User: The target is the WYL domain-containing protein from Labilithrix luteola.

Target sequence: MVELARIRAAFVARFDYKDAMHADHQLFLDAIAQKRRLSVRFFSRKVNRELVLTCAPLDFGPLRGSSDGLDRYQFWNLEGKRKPLNVPVLEADIVKMTLLEETFDPAAIITWTFKPNAWHVKRDWAEFS

Starting minibinder: MTKEELKKHINFIEDESTDDIFFKYGYVYLPDPDSKELNLVYENGEVKVVESEEMSEEEIEEFKEVFKEEVEEYLKEEKEE

Predicted complex (target, then binder):
């Protein structure tokens, strides 16, 4: 009994790690490479419901400053009512990512002093790579 | 530096996916010569320093003040939606 429970717990942990990437992960990578916008449906824990965001993809990986070590998809909010911000969402909270026809300009997004080599995902964004 | 100049060094982040009451992160990078860095978190009306490298206490306090002001302004605007 205890042996089986231990084996199942270890097995679940391994599968959770292997499935950290969302089913739309390649689409997210393509959006970075092509500088294309996304429509993202995700569960917001702050408001406890699903939200839809029009955004630019920024990165995928652990969030600098967070101690939980969990991978997040990082998006730049492009919806015009509010000041644009980096909006990370845990992989598990992404419902769907959809590639849009519209593009974005990294230079219009990255308004802070950019640290070279800060991205987890490689890209050719010139001075913002 | 003026507040507007300090603000330009801050990458503002709103994490949407945590049950954590941490709401906003701020990452500061000041290049050459020292490559100074600062990580900030806004939580429960207060700013906490998560990490700092090569940054003086005076510099840290300047960034904390700007970060807090910007986050609180953002939260006020968010409620108006």

Expert: All structures and outcomes here are model predictions, untested by experiment.

User: What does Y27K do to the binder?

Expert: Y27, in the binder's second strand, lies against target R64. The mutant underperforms the starting design in silico. It has no reliably predicted pose, but placing a positive lysine beside an arginine is a plausible cost.

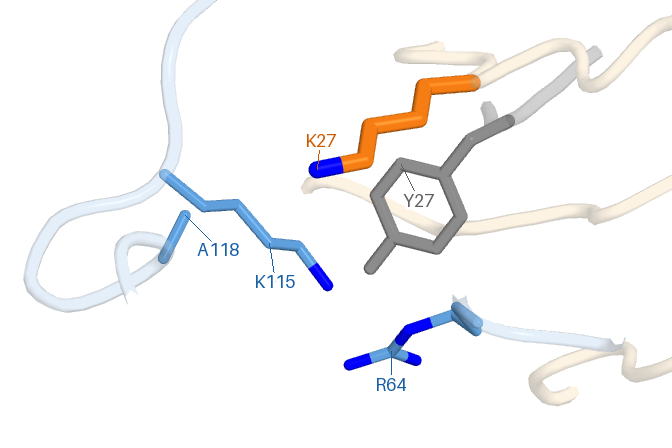
Y27K with target R64 and K115, showing the old side chain in gray, the new in orange and target residues in blue. Throughout, dashed lines are the polar contacts of just the one model drawn; the discussion ignores those that don't recur across predictions.

User: What about E14Q?

Expert: E14, in the first strand, forms a salt bridge with target K46 and a backbone hydrogen bond with target N86. This mutant underperforms the start by a wide margin in silico, and its placement is uncertain. Losing the charge pair may matter in this particular sequence.

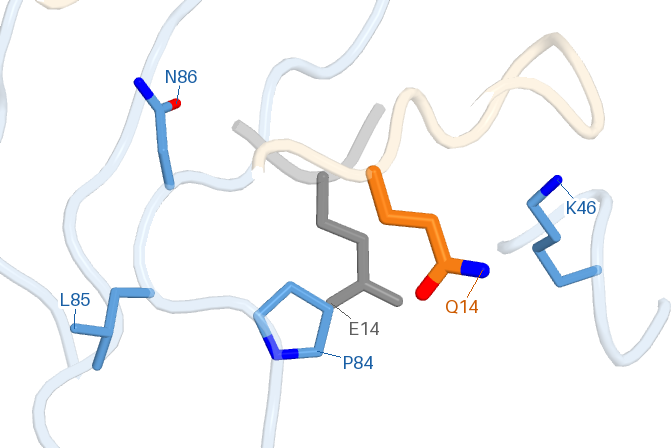
E14Q with target K46, L85 and N86.

User: And E14Q together with N11Q, I13S and I21P?

Expert: In the same strand as E14, N11 touches target W112, and I13 rests on target L63, N86 and P88. Binder loop residue I21 has no steady contact. The combination outperforms the start in silico and becomes the running best.

Q11 stays on target W112, while S13 adds a hydrogen bond to target N86. Q14 keeps the backbone bond and lies against target K46 and L85, and P21 grazes that lysine. The serine's bond may help, but no mutation can be credited individually. Since E14Q does badly alone, its companions apparently offset or alter its effect.

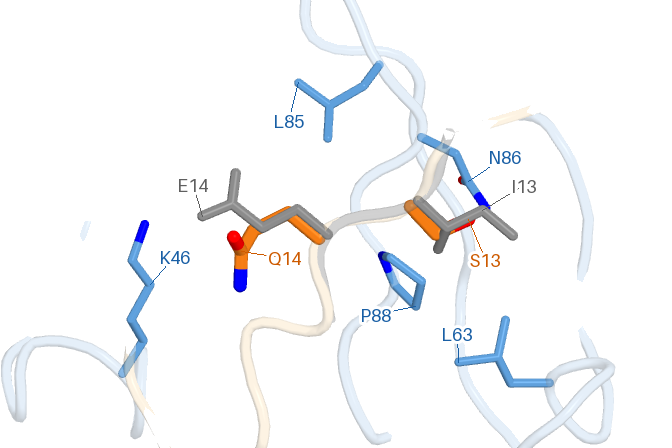
E14Q and I13S with target K46, L63, L85, N86 and P88.

User: From there, what do K8D, E16S, S17Y and N39F do?

Expert: K8, in the first helix, shares a backbone hydrogen bond with target T113. In the loop after the first strand, E16 lies on target F42 and V87 and bonds to target S44 and the backbone of R45 and P88. S17 bonds to target D93 and the L90 backbone, and third-strand N39 touches target G65. In silico, the mutant greatly underperforms the running best.

The binder shifts: Y17 takes over the spot on target F42 and V87, S16 only brushes target K46, and D8 disengages. F39 meets target R64 and G65, but the backbone pairing with target N86 is gone. The altered loop may pull the first strand out of alignment.

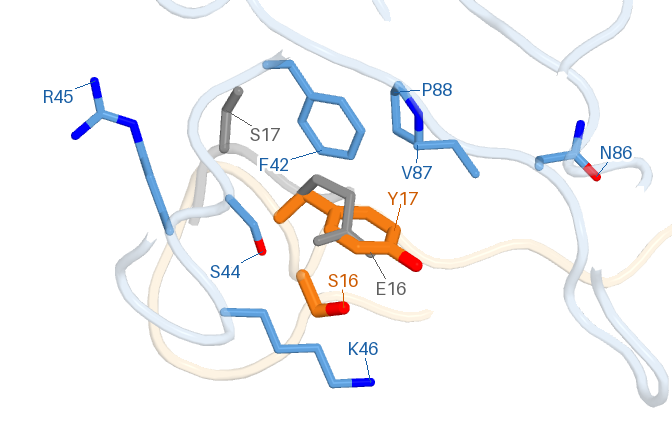
S17Y and E16S with target F42, S44, R45 and V87.

User: How about F12L, Q14N, E16D and E37D?

Expert: First-strand F12 and Q14 pair with the backbone of target N86, E16 reaches target F42 and V87, and third-strand E37 forms salt bridges with target R64 and K115. This set underperforms the running best in silico.

The pairing and those bridges survive, but D16 no longer reaches target V87, and binder S17 trades its bonds to target L90 and D93 for one to R72. A shorter acid may seat the loop less well, though its effect is not isolated.

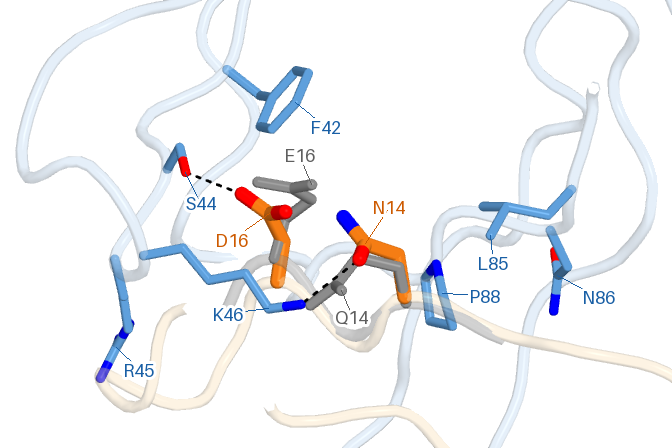
E16D and Q14N with target F42, S44, K46 and N86.

User: What happens with F12W?

Expert: F12 contributes a backbone hydrogen bond to target N86. With tryptophan, the design underperforms the running best in silico. W12 leans on target K83 and P84, while binder Y74 moves from target L85 to P84, suggesting that the larger ring disturbs nearby packing.

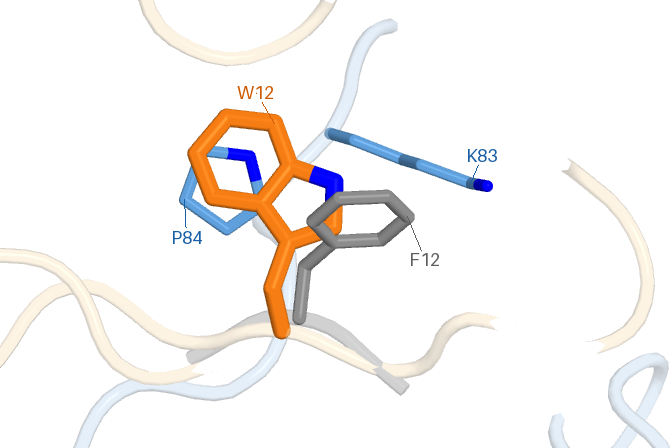
F12W with target K83 and P84.

User: And Y25N?

Expert: Y25, in the second strand, covers target L63, G65 and S66. The mutant far outperforms the running best in silico and replaces it.

N25 itself only skims target L63. Elsewhere, binder Q14 gains a hydrogen bond to target K46, binder K24 meets target L85, and binder Y74 meets target K83. Removing the bulky ring may let the rest of the interface settle more closely.

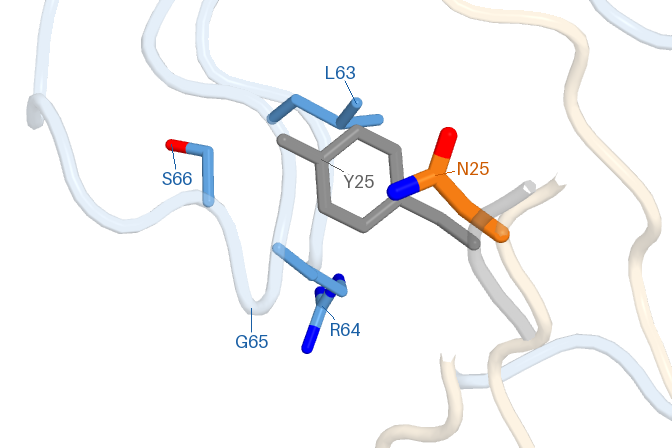
Y25N with target L63, R64, G65 and S66.

User: With N25 carried forward, what does S13T do?

Expert: S13 hydrogen-bonds to target N86 and sits against target P88. Threonine underperforms the running best heavily in silico. It still touches both residues but lacks the hydrogen bond, and the bonds from binder K8 to target T113 and binder Q14 to target K46 also disappear. The extra methyl group probably nudges a closely fitted strand.

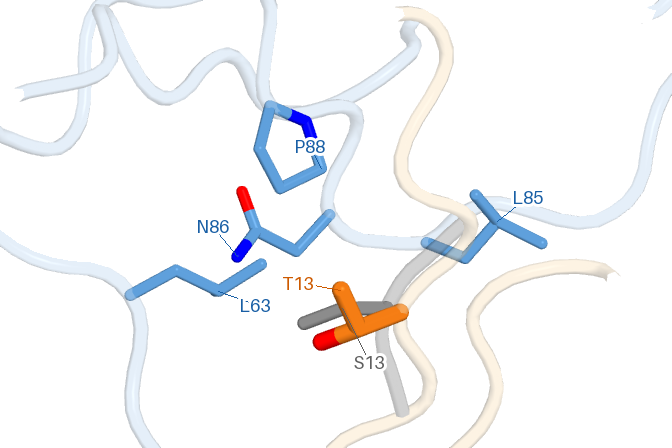
S13T with target N86 and P88.

User: What about K8E, Q11T, D15T and E16S?

Expert: K8 bonds to the backbone of target T113, and Q11 touches target W112. In the binder's loop, D15 forms a salt bridge with target R72, while E16 bonds to target S44 and lies on F42, V87 and V89. The result in silico is a mutant that greatly underperforms the running best. No dependable pose emerges. Removing both loop acids is a plausible cause, but the other mutations may contribute.

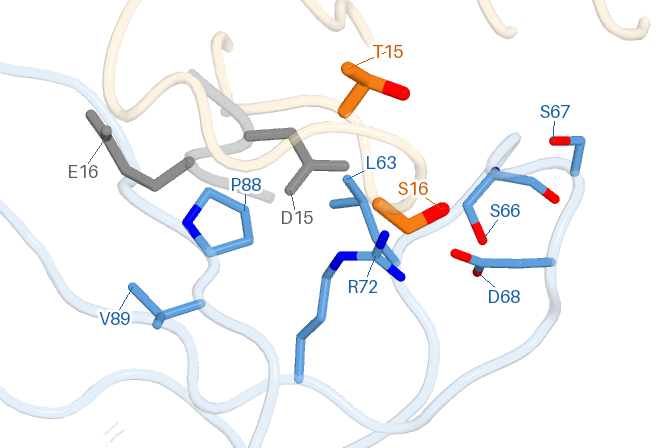
E16S and D15T, laid onto the earlier design's pose, with target L63, R72, P88 and V89.

User: How do N39Q, E73K, Y74A and E81D fare?

Expert: N39 touches target R64 and G65. In the second helix, E73 grazes target K83, while Y74 rests on target K83 and L85 and bonds to the P84 backbone. Terminal E81 pairs with target R82. Together the mutations underperform the running best by a large margin in silico.

Q39 bonds to the backbone of target G65, but K73 and D81 hold no steady contact, and A74 scarcely reaches target K83. The binder's C-terminal region seems to lose much of its hold on this positively charged target loop.

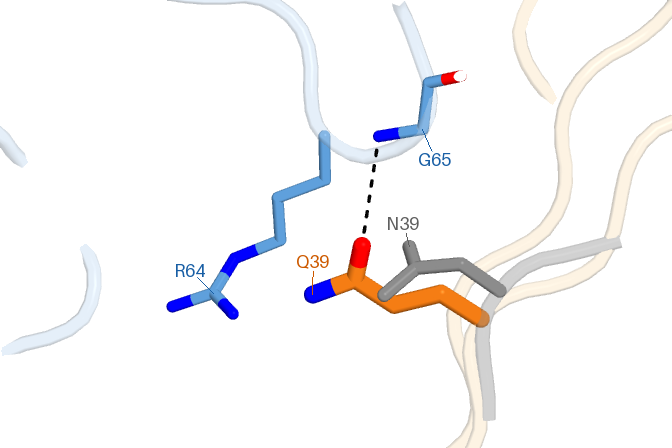
N39Q with target R64 and G65.

User: What does S17Y do alone?

Expert: S17 hydrogen-bonds to target D93 and the L90 backbone. In silico, tyrosine sharply underperforms the running best. It keeps both bonds and adds contacts with target R45 and V89. However, binder E16 leaves target V87, and the backbone-to-backbone bonds from binder E16 and T18 to target R45 and K46 are lost. Accommodating the ring likely distorts the loop.

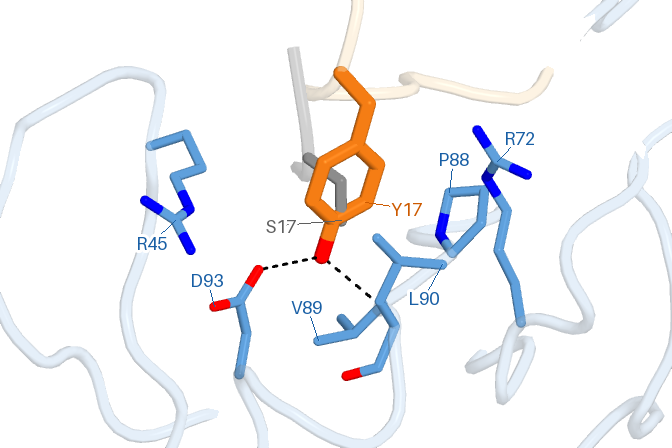
S17Y with target R45, V89, L90 and D93.

User: And S17E?

Expert: This replaces the same serine beside target L90 and D93. It too underperforms the running best by far in silico. E17 gains a salt bridge with target R72 but lacks the serine's hydrogen bonds and approaches the negative target D68, while binder D15 stops packing against R72. Both substitutions suggest that this site suits a small, neutral polar residue.

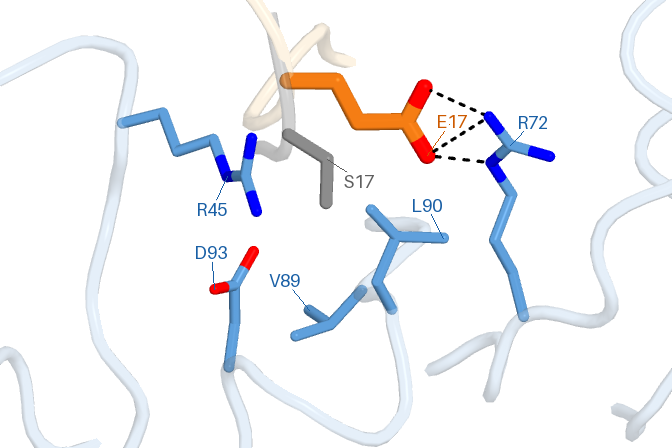
S17E with target R72, L90 and D93.

User: What about E16Y?

Expert: E16 lies along target F42, V87 and V89 and bonds to target S44. The tyrosine mutant drastically underperforms the running best in silico and cannot be placed with confidence. Glutamate may fit because it combines a slim, flexible stem with a polar tip at the appropriate distance.

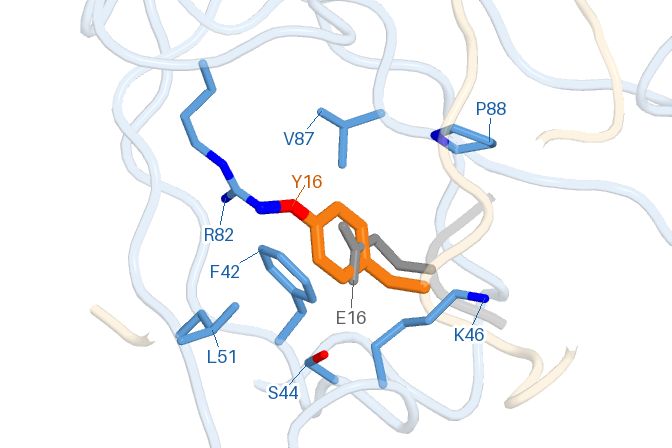
E16Y with target F42, S44 and V87.

User: What comes of S13A, T18V, D19H and Y74F?

Expert: S13 bonds to target N86, and Y74 to the backbone of target P84. In the binder's loop, T18 pairs with the backbone of target K46, and D19 brushes target R45 and K46. This mutant strongly underperforms the running best in silico. Without a trustworthy pose the cause is unclear, although S13A and Y74F each remove a hydroxyl capable of hydrogen bonding.

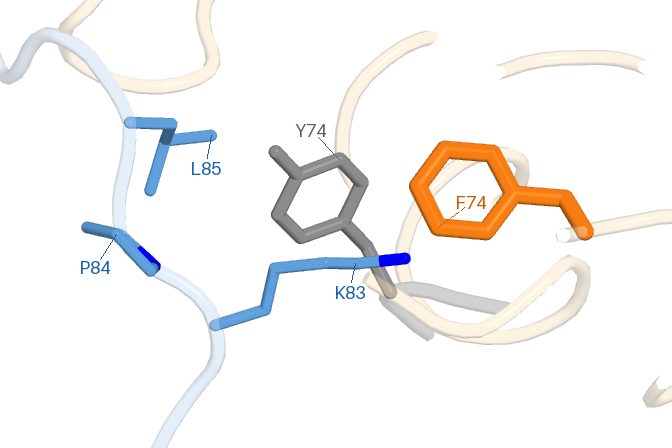
Y74F, laid onto the earlier design's pose, with target K83, P84 and L85.

User: And F12E, Q14E, E78L and E81A?

Expert: F12 and Q14 both lie against target L85. Q14 also bonds to target K46, which forms a salt bridge with second-helix E78, and E81 pairs with target R82. In silico, the set underperforms the running best severely. Its pose is unresolved, but it plausibly suffers from putting charges beside a leucine while removing acids that had positive partners.

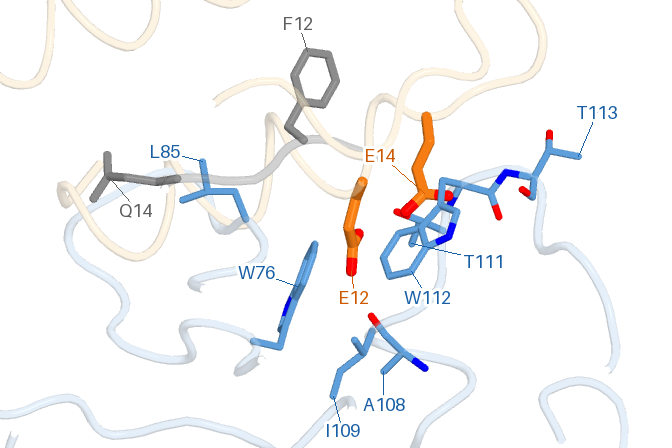
Q14E and F12E, laid onto the earlier design's pose, with target L85, W112 and T113.

User: How about E16D, P21I, N25Q and Y27R?

Expert: E16 sits on target F42, V87 and V89, and Y27 on target R64. P21 and N25 lightly touch target K46 and L63, respectively. The mutant greatly underperforms the running best in silico, with no reliable pose to explain why. Shortening binder residue 16 and making residue 27 positive both echo earlier unfavorable mutants.

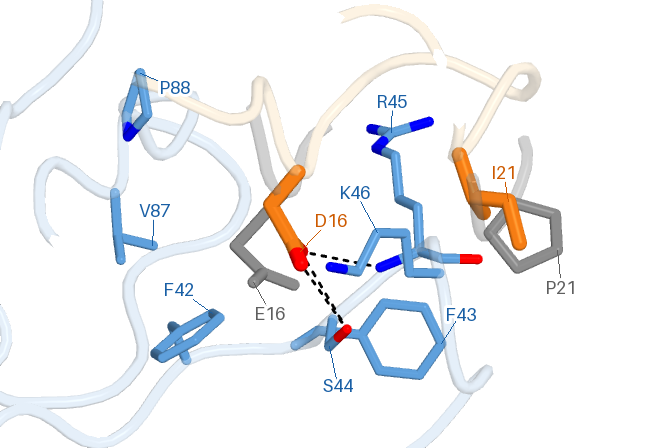
E16D and P21I with target F42, S44, K46 and V87.

User: Which design is best overall?

Expert: The one carrying N11Q, I13S, E14Q, I21P and Y25N. It far outperforms the start in silico, and its interface is confidently predicted.

Final sequence: MTKEELKKHIQFSQDESTDDPFFKNGYVYLPDPDSKELNLVYENGEVKVVESEEMSEEEIEEFKEVFKEEVEEYLKEEKEE

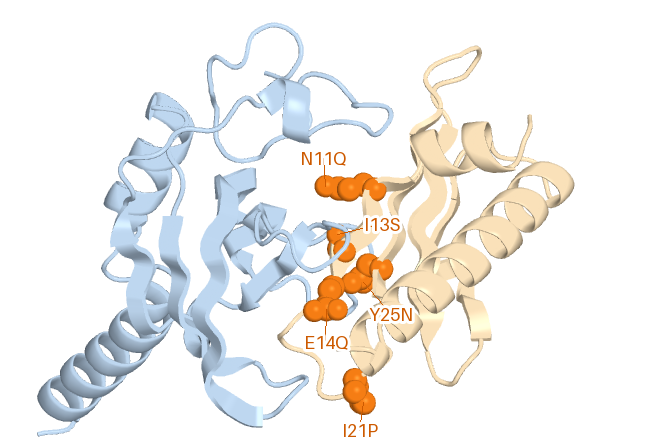
The final complex, with the target pale blue, the binder pale orange and side chains that differ from the start as orange spheres.

User: What does this target want from a binder?

Expert: The predictions favor a strand that pairs with the backbone of target N86 through binder positions 12 and 14, with a small hydrogen-bonding serine between them. Phenylalanine is preferred to tryptophan at 12, and glutamine at 14 is supported only alongside its companion mutations. In the following loop, they favor D15 against target R72, a full-length glutamate at 16 reaching target F42, S44 and V87, and a serine at 17 bonding to target L90 and D93.

Around that core, they favor asparagine over tyrosine at binder position 25, and tyrosine over lysine at 27, beside target R64. Binder Y74 and nearby acids appear to suit the target's R82 to L85 loop, though that evidence, like that for D15, comes from combined mutations.

The changes to avoid are extra bulk at binder positions 12, 13 and 17, a shorter or aromatic residue at 16, and a negative charge at 17. A new local contact is not predicted to pay off when it costs the strand and loop their fit.